Exploring swaps in a minibinder against a PilZ domain

The target is a PilZ domain-containing protein from unclassified Xanthomonadaceae.

Target sequence: MNSEYRKAPRRRLDFRLEVIDSMTESQVGEILDISATGLKIHSNRPLGIDALFQWRFLMPDTAQPEIVECGIQVIWANPADAGHYTMGVRFIQIGQEMRERLRHWCRQIPL

Starting minibinder: MEKYEFAYDEDGNLYAEIFTAKGYEYVKLYSKRSPYVLAYVFDENGKLVAILQLDKKGNLLREKEF

The two are predicted to dock like this:
Amino acid sequence: MNSEYRKAPRRRLDFRLEVIDSMTESQVGEILDISATGLKIHSNRPLGIDALFQWRFLMPDTAQPEIVECGIQVIWANPADAGHYTMGVRFIQIGQEMRERLRHWCRQIPL
Amino acid sequence: MEKYEFAYDEDGNLYAEIFTAKGYEYVKLYSKRSPYVLAYVFDENGKLVAILQLDKKGNLLREKEF
Repeated sequence: MNSEYRKAPRRRLDFRLEVIDSMTESQVGEILDISATGLKIHSNRPLGIDALFQWRFLMPDTAQPEIVECGIQVIWANPADAGHYTMGVRFIQIGQEMRERLRHWCRQIPL
Repeated sequence: MEKYEFAYDEDGNLYAEIFTAKGYEYVKLYSKRSPYVLAYVFDENGKLVAILQLDKKGNLLREKEF
């Protein structure tokens, strides 16, 4: 049993969800999984560790789509396929309601 | 009255600065290796009204208003 579910449940996406940089309006990448505390993404941009960015993405709950505006810090980044990277980021600023909606969504494991 | 709060990490690096000015609350977030500082501006009701991206010298690079 993966203990990740108990501490900070993460939910993998089986659909495409883009992350946009809110300050530059450029695409950053696609979300691989989400938790109430952060994201794992796939990107063609080599972002620096510890760098701060302001991102946005659609709340993955398709019943109530809404923009999640968040500040993030890059925690780790690894090479993936040629010219691409996977990255883990943590939320340094996110609305309390948005964080709770993410936490709730992550707990609802698809049957 | 204006107030200032500072927060430092375990190594003594400033990571947050919180202050009020003219009825707005400012939360500035720092990271040692980041080329950017993010500043969040909240109104009297705690609603986020602007996000500022600054360089390490404090110059405004970009701004988003709500």

Every structure and binding effect described here is a computational prediction, not a measurement.

1. Q53L is predicted to diminish binding sharply. In the binder's fifth strand, Gln53 rests against the target's Met23, whereas the leucine mutant cannot be placed on the target with confidence. Leucine would seem a natural partner for methionine, so glutamine's reach or polar tip may matter in a way this contact doesn't reveal. The starting design remains the running best.

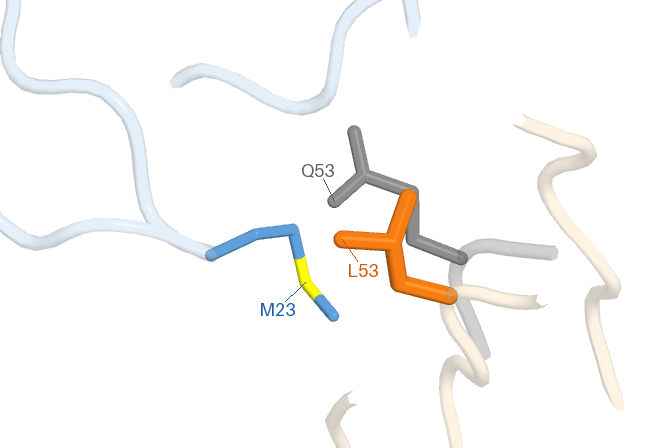
Q53L beside the target's Met23, with the old side chain in gray, the new one in orange and the target in blue. The close-ups each come from a single predicted structure, whose polar contacts are dashed; the text goes by what most predictions agree on, which may be fewer bonds.

2. With I51A, predicted binding is greatly diminished. The binder's Ile51, on the same strand, lies against the target's Gln54 and Glu69, while alanine reaches only Gln54. Farther away, the binder's Ser34, Tyr36 and Lys64 lose their packing on the target, though Lys64 gains a salt bridge to the target's Glu25. A lone methyl group is probably too small to keep the binder well seated, and the swap is dropped.

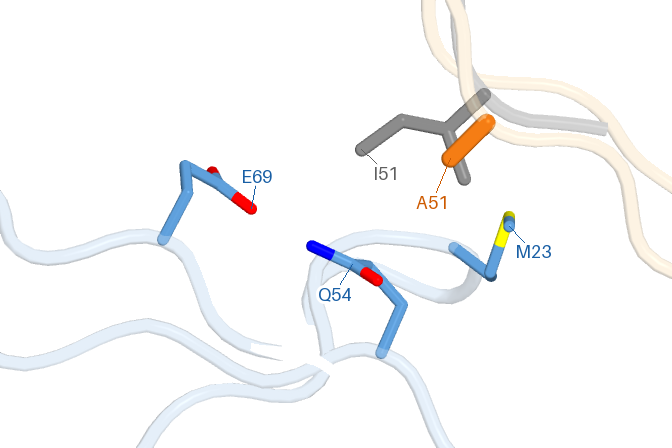
I51A with the target's Met23, Gln54 and Glu69.

3. S31G is predicted to diminish binding by a wide margin. The binder's loop residue Ser31 hydrogen-bonds to the backbone of the target's Asp50 and leans on its Leu52. Glycine only grazes them, and the binder's Phe66 also slips off the target's Glu69. Removing the side chain likely costs packing and leaves the loop floppier, so serine stays.

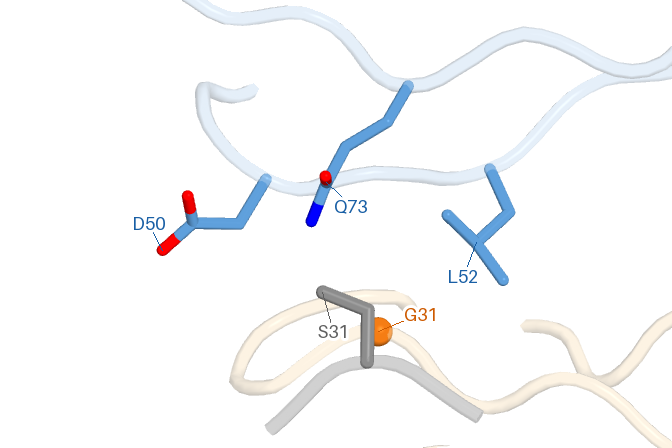
S31G near the target's Asp50, Leu52 and Gln73.

4. For K64L, the prediction is severely diminished binding. Lys64, in the binder's sixth strand, lies along the target's Met23 and forms a salt bridge with its Glu69, despite the like charge of the target's Arg56 nearby. The mutant has no reliable docked position. Shorter, uncharged leucine cannot make that bridge, which may be worth more than any relief from repulsion. Lysine is retained.

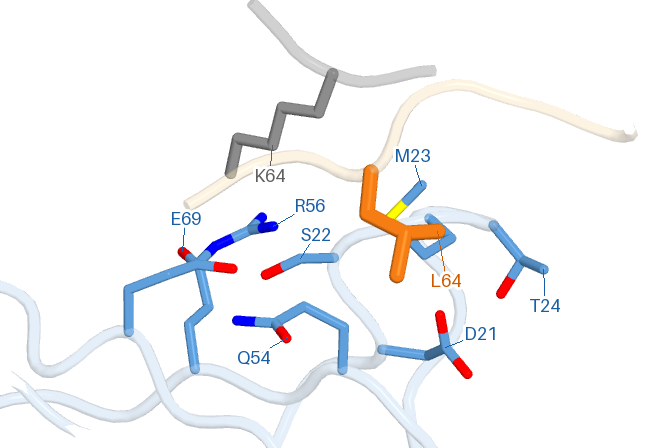
K64L laid onto the earlier design's pose, near the target's Met23, Arg56 and Glu69.

5. Y4R/F42Y is predicted to boost binding. Position 4, in the binder's first strand, makes no lasting contact with the target as either tyrosine or arginine. In the fourth strand, Phe42 has none either, and the tyrosine replacing it just brushes the target's Gln93. So faint a touch does little to explain the gain, and neither swap can be credited alone. Both go forward in the new running best.

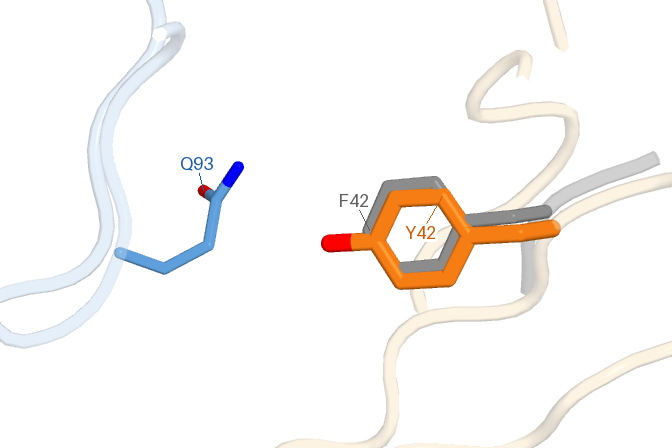
F42Y beside the target's Gln93.

6. K32P leaves predicted binding about the same. Neither lysine nor proline holds a steady contact with the target from this binder loop position. The loop seems to accept proline's rigid ring without profiting from it, and the running best keeps lysine.

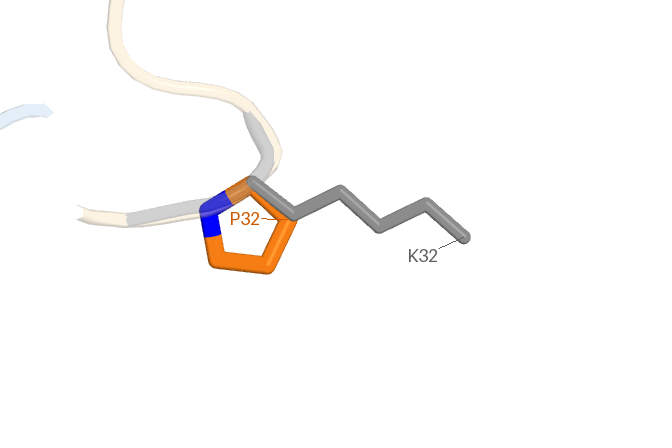
K32P, with no target residue close enough to be drawn.

7. Binding is predicted to diminish steeply with L52M/Q53N. In the binder's fifth strand, position 52 only skims the target's Met23 before and after, and Asn53 packs against it as Gln53 does. The binder's Ile51 gains contact with that methionine, while its Ser34 stops packing on the target's Leu52. These modest shifts don't explain so large a loss. Shortening Gln53 is a suspect, given the earlier leucine mutant, but the swaps can't be separated and neither is kept.

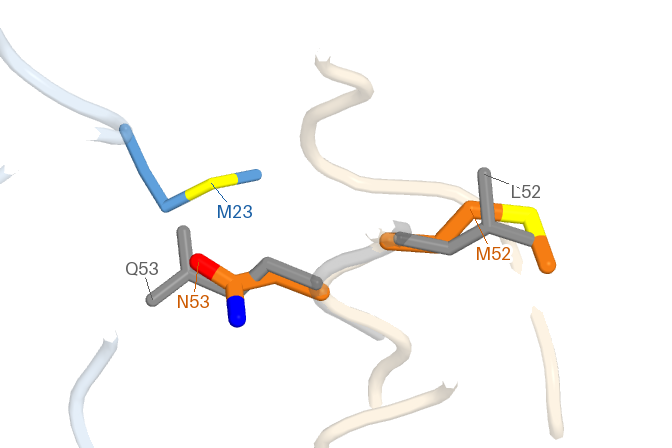
L52M/Q53N around the target's Met23.

8. L38I/I51V is predicted to diminish binding heavily. In the binder's fourth strand, Ile38 covers the target's Leu52 and Phe53 just as Leu38 does, while Val51 keeps the target's Gln54 but gives up its Glu69. The binder's Ser34, Tyr36 and Gln53 also lose packing. Branching nearer the backbone at 38, a shorter side chain at 51, or both together may shift how the sheet sits. The pair is discarded.

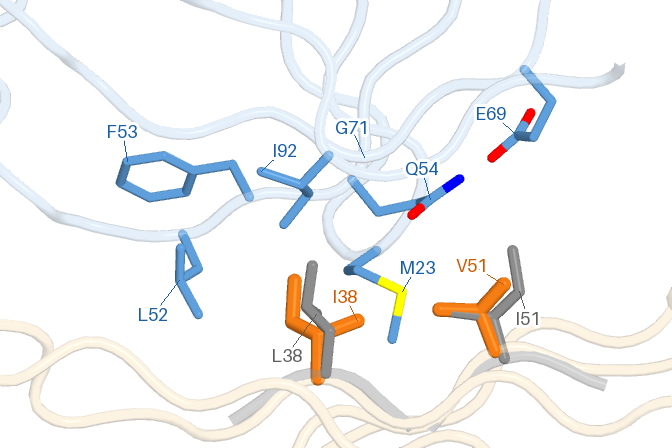
L38I/I51V facing the target's Leu52, Phe53, Gln54 and Glu69.

9. S31A brings a predicted boost in binding. The binder gives up serine's hydrogen bond to the backbone of the target's Asp50, and alanine nestles against both Asp50 and the target's Leu52. The backbones of the binder's Lys32 and Arg33 now hydrogen-bond to Asp50, while Arg33 loses its salt bridge to it. A small methyl group seems to let the loop settle snugly, supplying packing that glycine lacks. This mutant becomes the running best, carrying Y4R/F42Y/S31A.

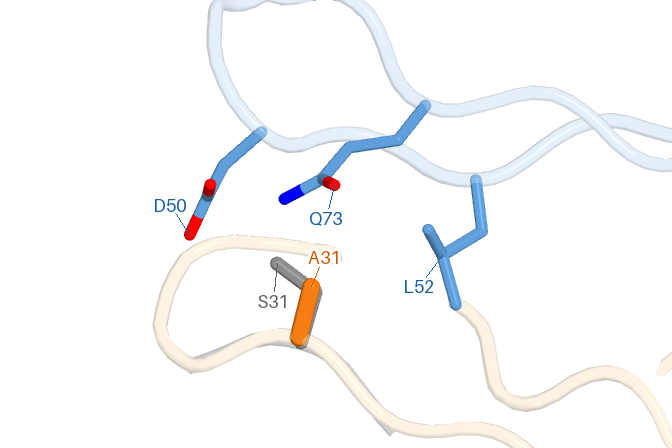
S31A against the target's Asp50, Leu52 and Gln73.

10. Y40E/R62L is predicted to diminish binding drastically. Tyr40, in the binder's fourth strand, hydrogen-bonds to the target's Gln54 and packs against Gln54 and Gln93. Arg62, in the sixth, stretches over the target's Met23 and Thr24. With a charged group replacing the ring and leucine replacing the long arginine, no convincing complex emerges. Either loss could be responsible, and both original residues stay.

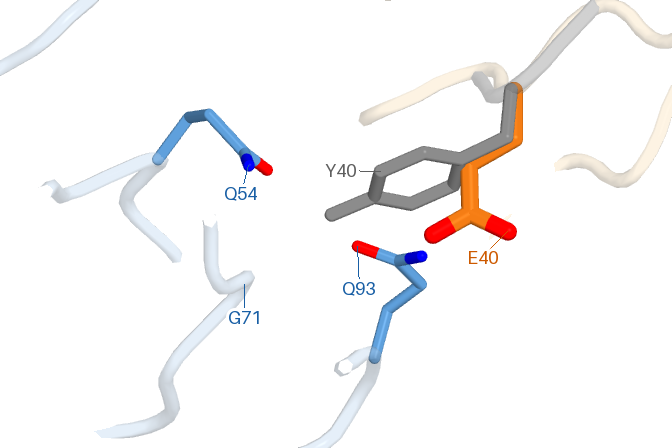
Y40E laid onto the earlier design's pose, near the target's Gln54, Gly71 and Gln93.

11. Y30F/I51V makes little difference to predicted binding. Position 30, in the binder's third strand, hardly meets the target's Leu52 with or without its hydroxyl. Val51 keeps the target's Gln54 and trades Glu69 for Met23. The binder's Lys64 gains a bridge to the target's Glu25, while its Lys32 loses the backbone hydrogen bond and its Ser34 and Leu38 lose some packing. Valine can evidently serve at 51 in this setting, which casts suspicion on L38I in mutant 8, although the backgrounds differ. The running best is unchanged.

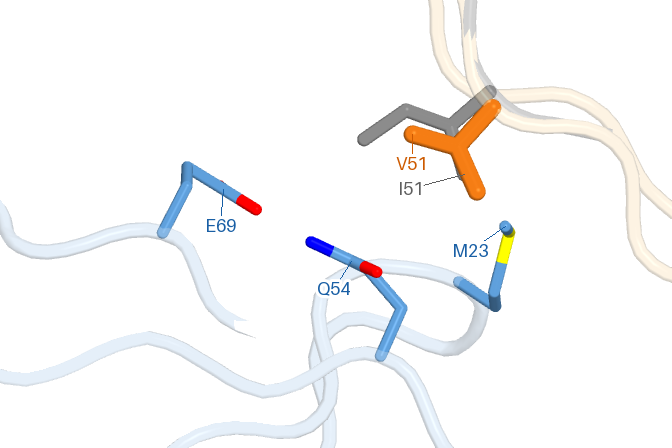
I51V with the target's Met23, Gln54 and Glu69.

12. Predicted binding holds roughly steady with L29M. From the binder's third strand, leucine and methionine both rest on the target's Ile92. This hydrophobic contact appears to accept either shape, and with nothing gained, leucine is kept.

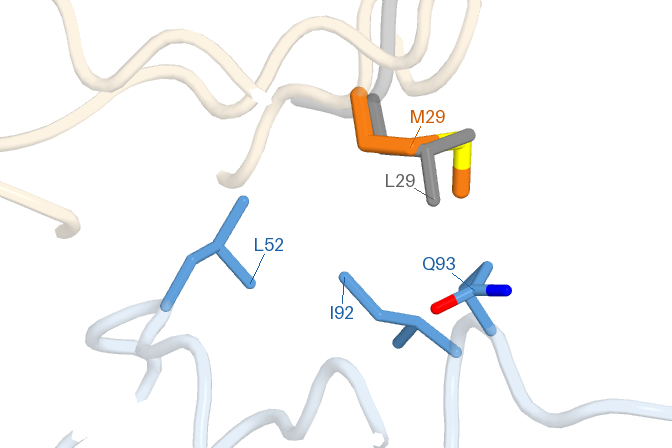
L29M near the target's Leu52, Ile92 and Gln93.

13. A31T/K64R is predicted to diminish binding substantially. Like alanine, the binder's Thr31 packs on the target's Asp50 and Leu52, and it adds a hydrogen bond to the Asp50 backbone and a contact with the target's Gln73. The binder's Arg64 keeps the bridge to Glu69, adds one to Glu25 and moves from Met23 to Ser22, still close to the target's positive Arg56. Meanwhile the binder's Pro35 comes off the target's Ala51. Extra contacts need not mean a better fit: threonine may crowd the loop, or arginine may sit less comfortably than lysine. Neither is isolated here, and neither goes forward.

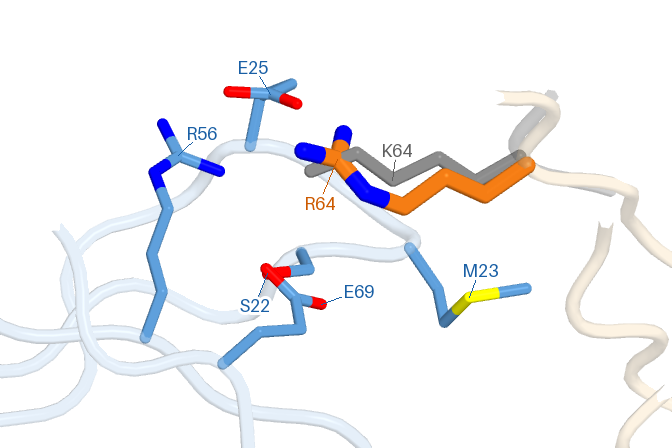
K64R among the target's Ser22, Met23, Glu25, Arg56 and Glu69.

14. With L38S, binding is predicted to diminish dramatically. The binder's Leu38 spans the target's Leu52, Phe53 and Gln54, and the serine mutant finds no dependable way to dock. A small polar side chain probably leaves a hollow over this largely hydrophobic patch. Leucine remains in the running best.

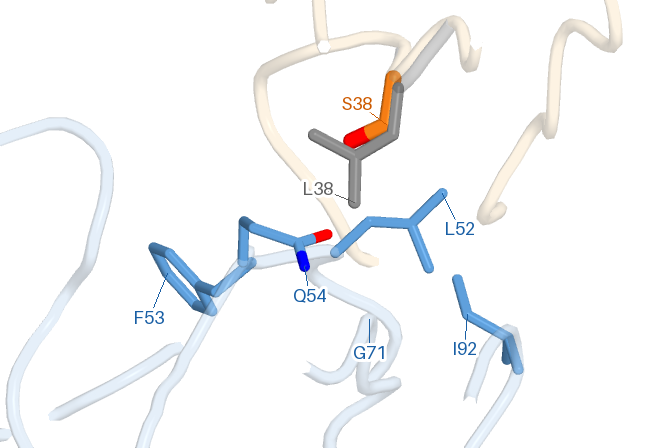
L38S laid onto the earlier design's pose, facing the target's Leu52, Phe53, Gln54 and Ile92.

15. A31G is predicted to diminish binding strongly. Where the binder's alanine sits against the target's Asp50 and Leu52, glycine makes only glancing contact with them and with Gln73. The backbone hydrogen bonds from the binder's Lys32 and Arg33 to Asp50 disappear, and the return of Arg33's salt bridge does not compensate. As in mutant 3, the loop seems to need a side chain here, so alanine stays.

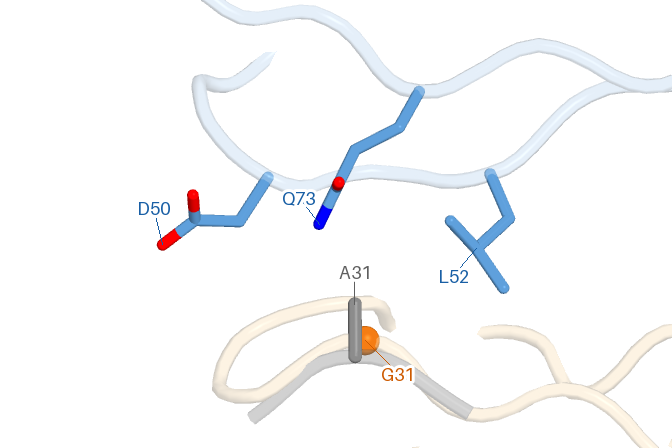
A31G near the target's Asp50, Leu52 and Gln73.

16. F66V has essentially no effect on predicted binding. In the running best, the binder's last residue, Phe66, only just reaches the target's Glu69, and valine makes no persistent contact. The ring apparently contributes little, but removing it gains nothing, and the swap is not adopted.

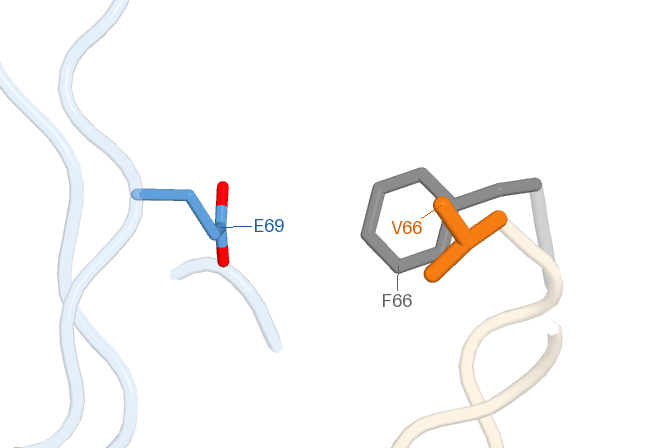
F66V near the target's Glu69.

17. F66L comes out about level with the running best in predicted binding. Leucine also loses phenylalanine's faint touch on the target's Glu69, while the binder's Lys64 picks up packing on the target's Ser22. This again suggests that the chain's end is peripheral to the interface, and phenylalanine is left in place.

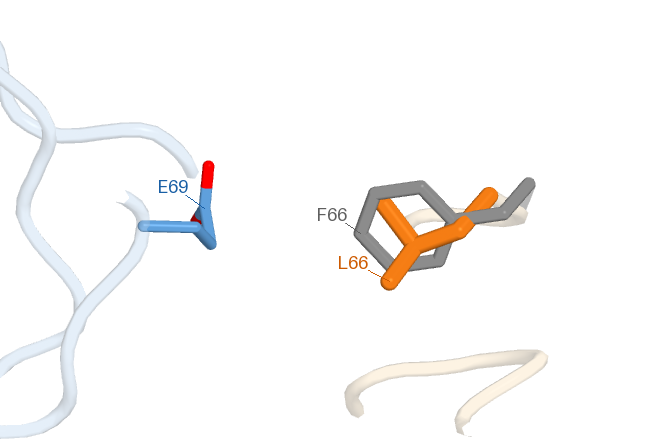
F66L near the target's Glu69.

The best design overall is mutant 9, which carries Y4R/F42Y/S31A. It is predicted to bind far better than the starting design, and its interface is modelled with confidence.

Final minibinder: MEKREFAYDEDGNLYAEIFTAKGYEYVKLYAKRSPYVLAYVYDENGKLVAILQLDKKGNLLREKEF

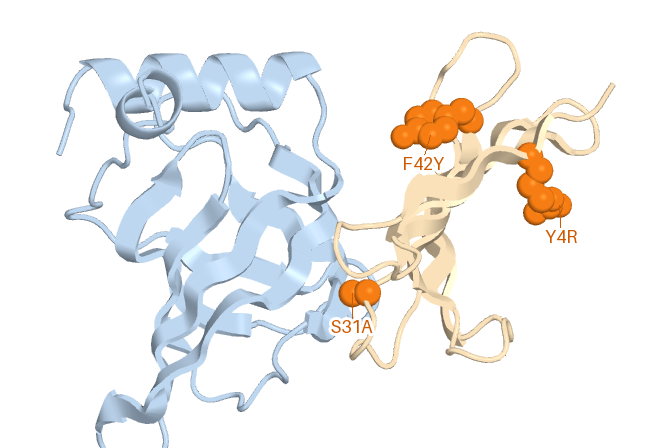
The final complex, with the target in pale blue, the binder in pale orange and the side chains that differ from the start as orange spheres.

Against this target, the predictions favor a binder that covers the strand from Asp50 to Gln54. At binder position 31, alanine does best, serine less well and glycine poorly, apparently because a small side chain seats the loop so that its backbone can hydrogen-bond to the target's Asp50. The binder's Ser34, Pro35 and Tyr36 continue along that strand, and position 38 favors leucine over the target's Leu52 and Phe53. Position 51 wants a branched hydrophobic side chain against the target's Gln54: isoleucine works, valine can in some settings, and alanine falls short.

Around the target's Met23, the predictions favor long side chains with polar ends: the binder's Gln53, and its Lys64, which also pairs with the target's Glu69. The binder's Tyr40 and Arg62 are worth keeping, though they are only tested together, as is the helpful pair Arg4 and Tyr42. Leucine or methionine suits binder position 29 beside the target's Ile92, and positions 32 and 66 tolerate the swaps tried. The things to avoid are glycine at 31, serine at 38, alanine at 51 and leucine at 53 or 64, along with the pairs L52M/Q53N, L38I/I51V, Y40E/R62L and A31T/K64R.